Mutating a minibinder against a bacterial zinc-finger protein

The target is a transcription factor zinc-finger domain-containing protein from Pseudomonadota.

Target sequence: MKCPACKNGNLVSGYLEDLFLARTCDSCGGNWLMLEDYLHWLQRTPPQPLAASIEYEIMDSRQVLLCPVTGNMMLKYRISGSNDHRLDLSSDISGIWMDKGEWELLKSEGLAHQLNSIFTEPWQRRIQSERTAEVLSARYENKFGPEVYQKIKDTREWLLKQDNHLELLAYLIAKDPYSVKR

Starting binder sequence: SELINRRDLDLFSRIADKYGADPENIAAIRNSLLRPNQTIDDVVRAAGYIAEDHADKGRGASLVNFLREFIRRFGGRMSSRQVEDFQRQIERYQ

The predicted pose of the binder on its target:
């Protein structure tokens, strides 16, 4: 079975970190697994954090990948809002491709037990919202500078918790809150 | 979903190429869609892939122009939901 990413290596049968059945490319180090083998492991294993390496080599296949079993186009799914990495799903057979290092990424983000959830619409919608929030936050930080941004963000959080926050806001932005001018 | 033919695939490939899609992605999609029993839903899925790649590479104009042409040429064979999803993407990037 040829590697779908590098197209040069062979997928070698084994167990990913002795956890579940997978095939690993002997050239690029990516992993091919069936969702049912992952779920079998998940059902039999108490949900405990897995150790993640501090340093690891990671790859990102950005091109369209074809399923090594069916030859059909695989669909890319974002892992989380905190990185640009995607997993590839062969939807017809529920096969999963992970580039080298992406399992370590899942573990480092506490997502090793959420692999099956990543391929759902609600998960992907949440990621899009998180990425939008990060982009806007970075834009505000760049616009205001980090010190001012942190101060105004803390002020906003405190203000919105106050029952009279609209009156407090009116005081804050008033040109002269001590005048009765119209 | 309606089966595709070689003419549909050639048309998709030309539109994707016209608006600057990565040749490696066009080739991979073409190889997949040459297999038996491929449908319009599979072509729509491929168009979504091309659009997302343009977005990731900061090519908002390419995304908009590609999706507009794709809807113009294939829209009559797409579901209302598929058309609406692409129109929302266009609005995001115009």
């Amino acid at each position: 079975m040829k590697c779908p990413a590098c197209k040069n290596g062979n997928l070698v049968s084994g167990y990913l970190e002795d956890l579940f059945l997978a095939r690993t490319c002997d050239s690029c180090g990516g992993n091919w697994l069936m969702l049912e083998d992952y779920l079998h492991w998940l059902q039999r294993t108490p949900p405990q954090p897995l150790a993640a390496s501090i340093e690891y080599e990671i790859m990102d296949s950005r091109q369209v990948l074809l399923c090594p079993v069916t030859g059909n186009m695989m669909l890319k799914y974002r892992i989380s809002g905190s990185n640009d990495h995607r997993l590839d799903l062969s939807s017809d057979i529920s096969g999963i491709w992970m580039d080298k290092g992406e399992w370590e990424l899942l573990k480092s983000e506490g997502l090793a037990h959420q692999l099956n959830s990543i391929f759902t619409e609600p998960w992907q919608r949440r990621i899009q919202s998180e990425r939008t929030a990060e982009v806007l936050s970075a834009r505000y930080e760049n616009k205001f500078g980090p010190e001012v941004y942190q101060k105004i963000k803390d002020t906003r959080e405190w203000l919105l918790k106050q029952d009279n926050h609209l009156e407090l806001l009116a005081y804050l932005i008033a040109k002269d809150p001590y005048s009765v001018k119209r | 979903s309606e089966l595709i033919n070689r003419r549909d695939l050639d048309l998709f490939s030309r539109i994707a190429d016209k608006y600057g899609a990565d040749p490696e992605n066009i080739a991979a999609i073409r190889n997949s869609l040459l297999r038996p029993n491929q449908t319009i839903d599979d072509v729509v899925r491929a168009a979504g892939y091309i659009a997302e790649d343009h977005a990731d590479k900061g090519r908002g104009a390419s995304l908009v122009n590609f999706l507009r042409e794709f809807i113009r040429r294939f829209g009559g064979r797409m579901s209302s939901r598929q058309v609406e999803d692409f129109q929302r993407q266009i609005e995001r990037y115009q």

All structures and outcomes here are computed rather than measured, with each mutation judged by how a prediction model scores the interface.

Step 1 combines S32M in the binder's helix 2 with R45M in helix 3. S32 lies against target N72 and M73 and hydrogen-bonds to the M73 backbone, while R45 rests on target L75. Predicted affinity falls, and the model cannot place the binder with confidence. Methionine is larger than serine and lacks its hydroxyl, but either mutation could be responsible. Neither is kept.

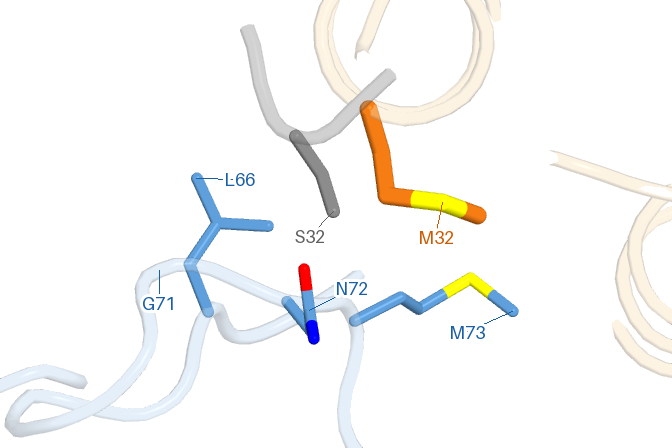
S32M beside target L66, G71, N72 and M73, with the old side chain gray, the new one orange and target residues blue. Each close-up shows one of several predicted models, with close polar atoms joined by dashes; the text counts only contacts that most of the models share.

Step 2 makes N25S in helix 2, where the asparagine contacts target Q63 and V64 and hydrogen-bonds to the V64 backbone. The variant is inferior to the start by the score and has no reliable pose. Serine may be too short to reach the same backbone group.

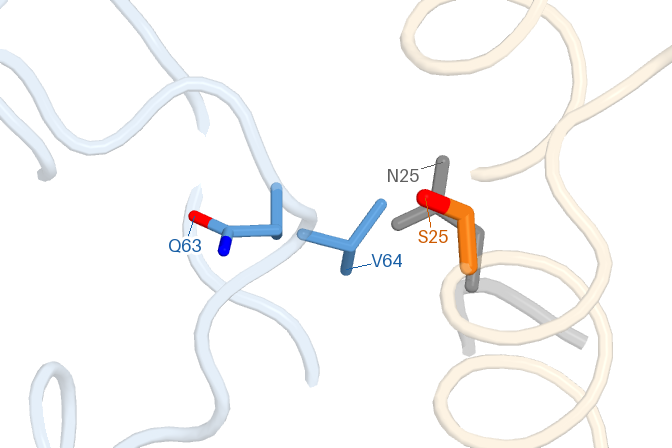
N25S with target Q63 and V64.

Step 3, Q38K, changes a binder loop residue that only grazes target N72. Predicted binding is essentially unchanged. The lysine hydrogen-bonds to N72, while binder A46 loses its packing against target M73. These shifts may cancel or may both be minor, and the start remains the best design so far.

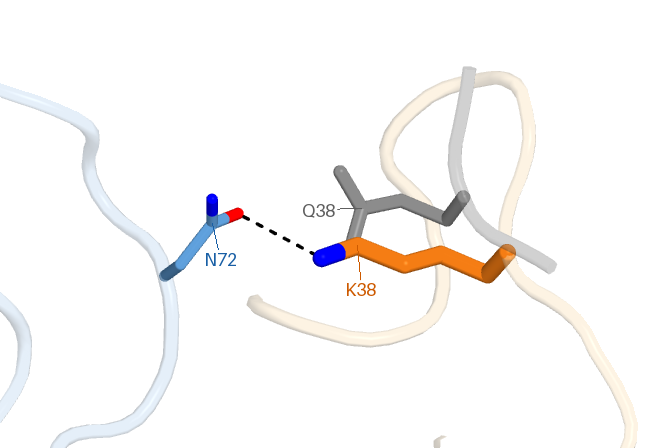
Q38K with target N72.

Step 4 is Y49D, replacing a helix 3 ring that lies against target V64 and K76. Predicted binding is reduced, and the binder's placement becomes uncertain. A short, charged aspartate is probably a poor partner for valine and the hydrocarbon stem of lysine.

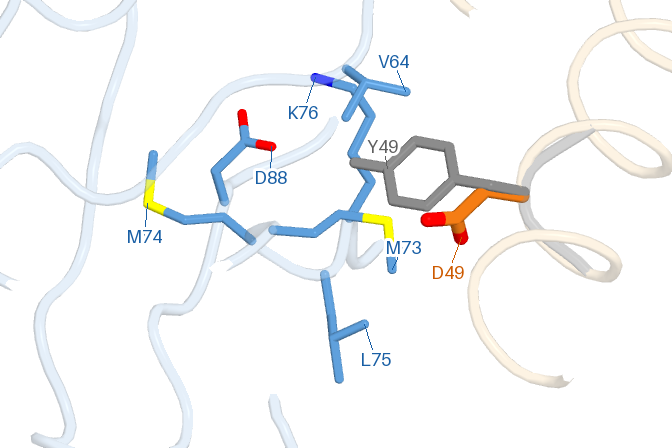
Y49D laid onto the earlier design's pose, near target V64, M73 and K76.

Step 5 introduces N31I in helix 2, where the asparagine makes only glancing contact with target L66. Predicted affinity rises. Isoleucine now packs against L66, and matching one nonpolar side chain to another likely explains the gain. This variant becomes the best design so far, so N31I is carried forward.

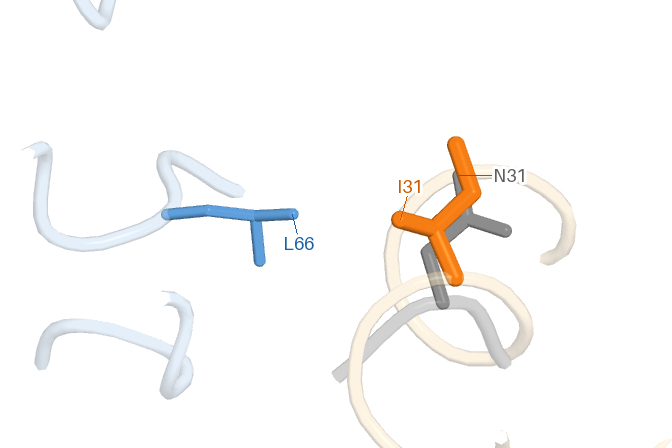
N31I with target L66.

Step 6 tries S32H. In the best design so far, the serine lightly brushes target L66, G71, N72 and M73. The mutation is predicted to diminish binding sharply, and no dependable pose emerges. A residue with little direct contact can still occupy a confined space, and this one may have no room for a ring.

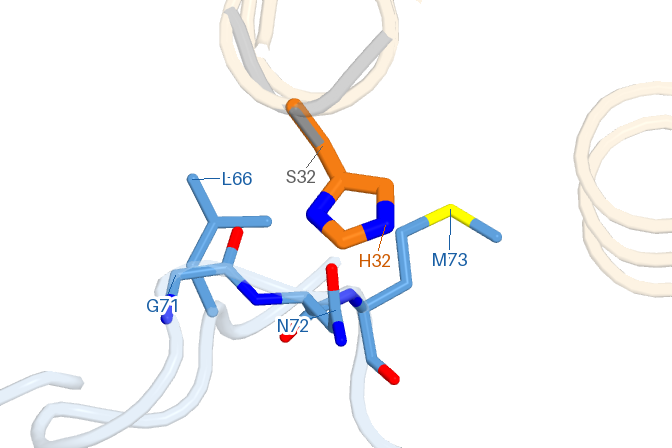
S32H laid onto the earlier design's pose, among target L66, G71, N72 and M73.

Step 7 pairs A46W with Y49A in helix 3. A46 sits against target M73. Y49 contacts target V64 and K76 and, in this design, also hydrogen-bonds to the backbone of R62, Q63 and V64. Predicted affinity falls steeply, leaving the complex poorly defined. Tryptophan may crowd M73 while alanine removes the ring's packing, though their effects cannot be separated here.

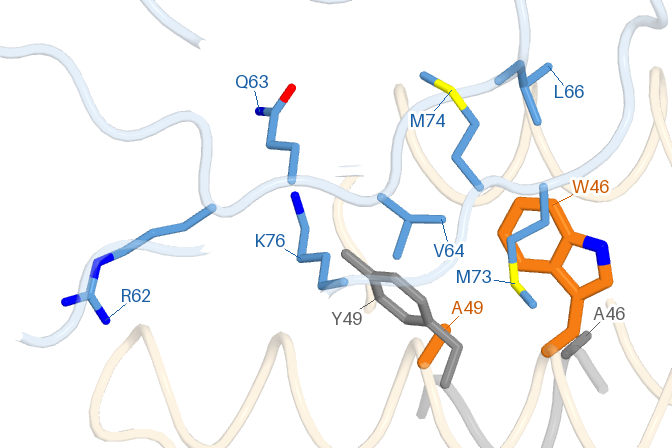
Y49A and A46W with target R62, Q63, V64, M73 and K76.

Step 8 makes D56Y in helix 3, replacing an aspartate that forms salt bridges with target R78 and R86. By the score, the variant is about level with the best design so far. Tyrosine packs against R86, binder R35 gains a hydrogen bond to target N72, and binder Y49 loses its bond to the target R62 backbone. The new contacts may offset the lost charge pairing. The mutation is not kept.

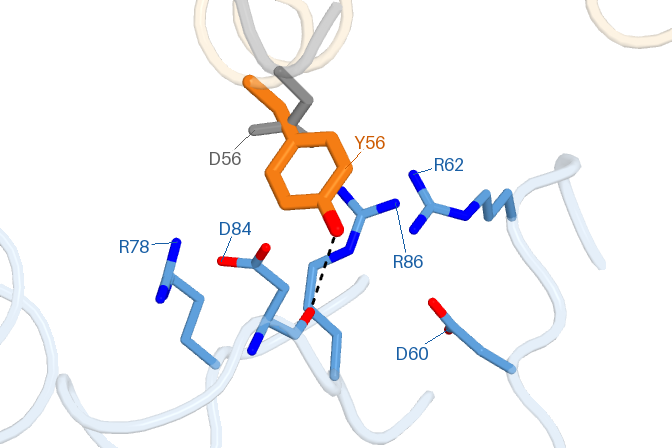
D56Y with target R62, R78, D84 and R86.

Step 9, S32N, returns to the serine that skims target L66, G71, N72 and M73. Predicted binding is greatly reduced, and the model settles on no trustworthy arrangement. Asparagine is polar and can form hydrogen bonds, so polarity alone seems insufficient. Every replacement tried here is larger than serine, which points to a size limit.

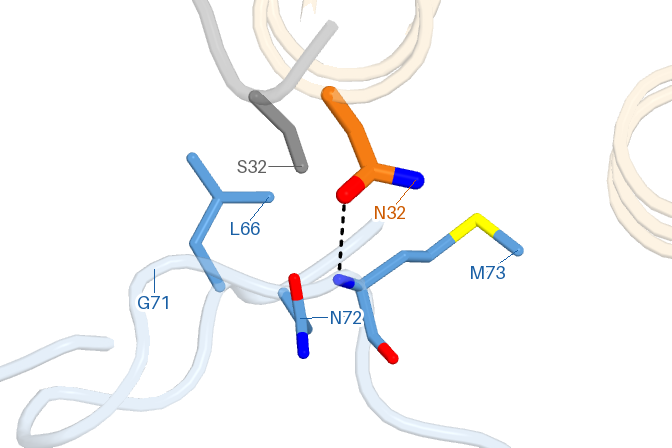
S32N with target L66, G71, N72 and M73.

Step 10 places I29Y in helix 2, where isoleucine rests against target V64. Predicted affinity falls, and the binding pose is uncertain. The long, rigid tyrosine probably fits poorly in a space suited to an aliphatic side chain.

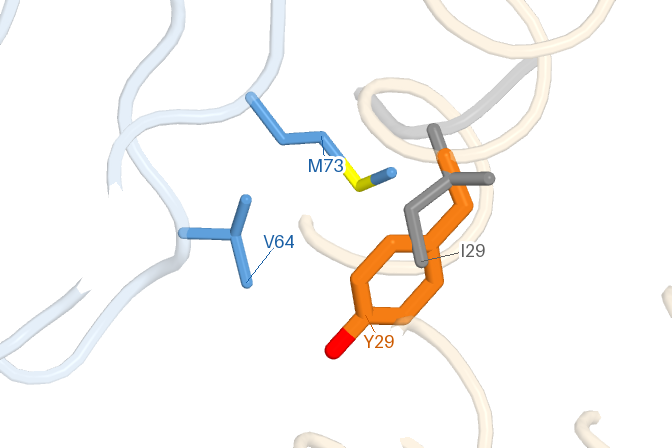
I29Y with target V64 and M73.

Step 11 is A46M, at the alanine that lies against target M73. This variant is far inferior by the score and cannot be positioned confidently. Methionine keeps the site nonpolar, so bulk is the likely problem, a reading that also fits A46W in step 7.

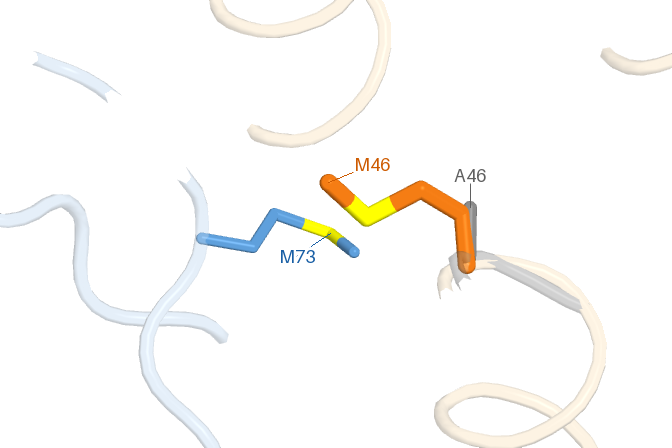
A46M laid onto the earlier design's pose, beside target M73.

Step 12 combines I29L with D56Y, altering both the contact with target V64 and the salt bridges to target R78 and R86. Predicted binding holds about steady. Leucine touches V64 and M73, while tyrosine lies against R86 and hydrogen-bonds to the target D84 backbone. Binder R35 and Y49 change contacts as in step 8. Because D56Y alone makes little difference, leucine also appears tolerated. The best design so far still carries only N31I.

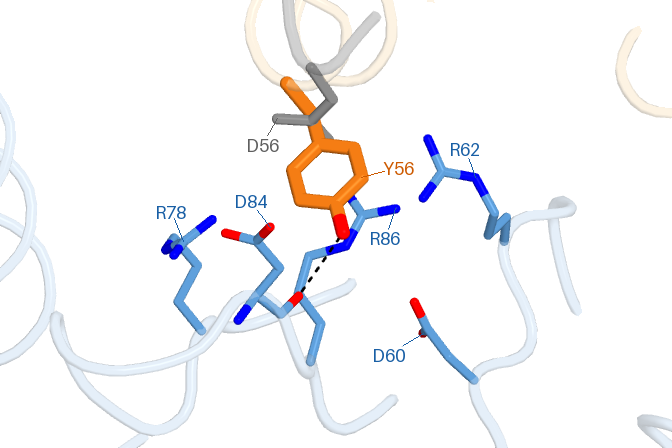
D56Y with target D60, R62, R78, D84 and R86.

Step 13, Y49F, removes the hydroxyl from the tyrosine that packs against target V64 and K76 and hydrogen-bonds to the backbone of R62, Q63 and V64. Predicted affinity rises substantially. Phenylalanine gives up those hydrogen bonds and nestles against target Q63, V64, M73 and K76. Elsewhere, binder R35 gains packing and a hydrogen bond with target N72, binder E52 forms a salt bridge with target R131, and binder A46 loses its packing with M73.

A buried hydroxyl must shed its water, so its hydrogen bonds need not bring a net benefit. The plain ring may avoid that cost and seat itself better. Y49F joins N31I in the best design so far.

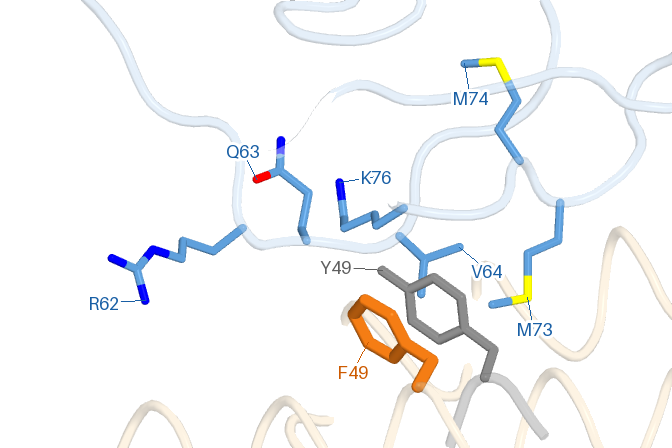
Y49F with target R62, Q63, V64, M73 and K76.

Step 14 makes E24H and F49D together. E24, in helix 2, scarcely reaches target K7 and Q63, whereas F49 packs against target Q63, V64, M73 and K76. The pair is predicted to diminish binding severely and yields no reliable pose. Losing the ring is the likelier cause, since aspartate at this position is also unfavorable in step 4, but E24H is not tested alone.

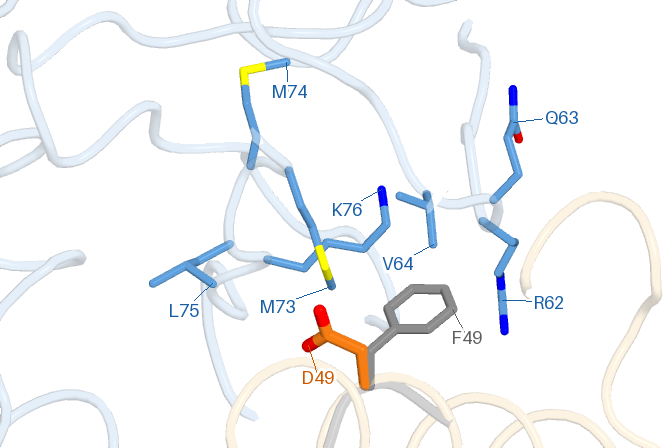
F49D laid onto the earlier design's pose, with target Q63, V64, M73 and K76.

Step 15 combines R45N with R92L. R45 rests on target L75. R92, in helix 5, contacts T132 and V135 on a target helix, hydrogen-bonds to T132, and bonds through its own backbone to target R139. Predicted binding is improved, and both mutations are kept.

N45 still touches L75. L92 loses the hydrogen bond to T132 but retains the other contacts and adds packing against target L136. Binder Q38 gains a hydrogen bond to target N72, binder R81 no longer sits near the like charge of target R125, and binder Q94 loses a backbone hydrogen bond to R139. Leucine plausibly suits this largely nonpolar helix face, but the gain cannot be assigned to either mutation alone.

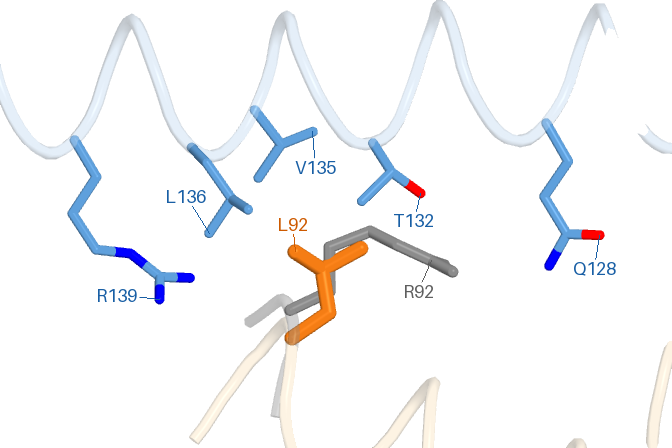
R92L with target Q128, T132, V135, L136 and R139.

The best design overall carries N31I, R45N, Y49F and R92L, and it is far superior to the start by the score, with a confidently predicted interface.

Final binder sequence: SELINRRDLDLFSRIADKYGADPENIAAIRISLLRPNQTIDDVVNAAGFIAEDHADKGRGASLVNFLREFIRRFGGRMSSRQVEDFQRQIELYQ

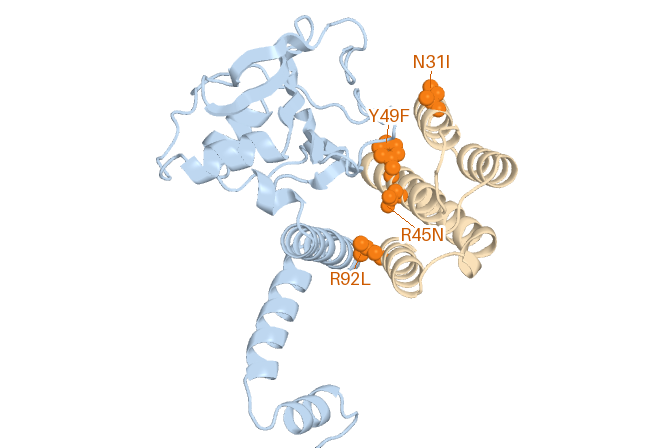
The whole final complex, with the target pale blue, the binder pale orange and the side chains that differ from the start shown as orange spheres.

For this target, the predictions favor well-fitted nonpolar packing around its V64, L66, M73 and K76. On the binder, that means phenylalanine at 49, isoleucine at 31, and isoleucine or leucine at 29, with A28 also lying against V64. Leucine at 92 covers a separate patch on target T132, V135 and L136, although its support comes only in combination with asparagine at 45.

Polar contacts surround this core. Binder N25 and S32 hydrogen-bond to the target backbone, and binder R35 and Q38 engage the target loop around N72. In the final model, binder E52 and D56 pair with target R78 and R86, D56 also reaches target R62, and binder R81 pairs with target E121. The charge at 56 appears negotiable, since tyrosine scores about as well where it is tried.

The predictions argue against enlarging binder S32 or A46, shortening N25 to serine, placing tyrosine at 29, or trading the ring at 49 for a small or acidic side chain. They favor hydrophobic contact where there seems to be room for it, and small residues where the two proteins come closest.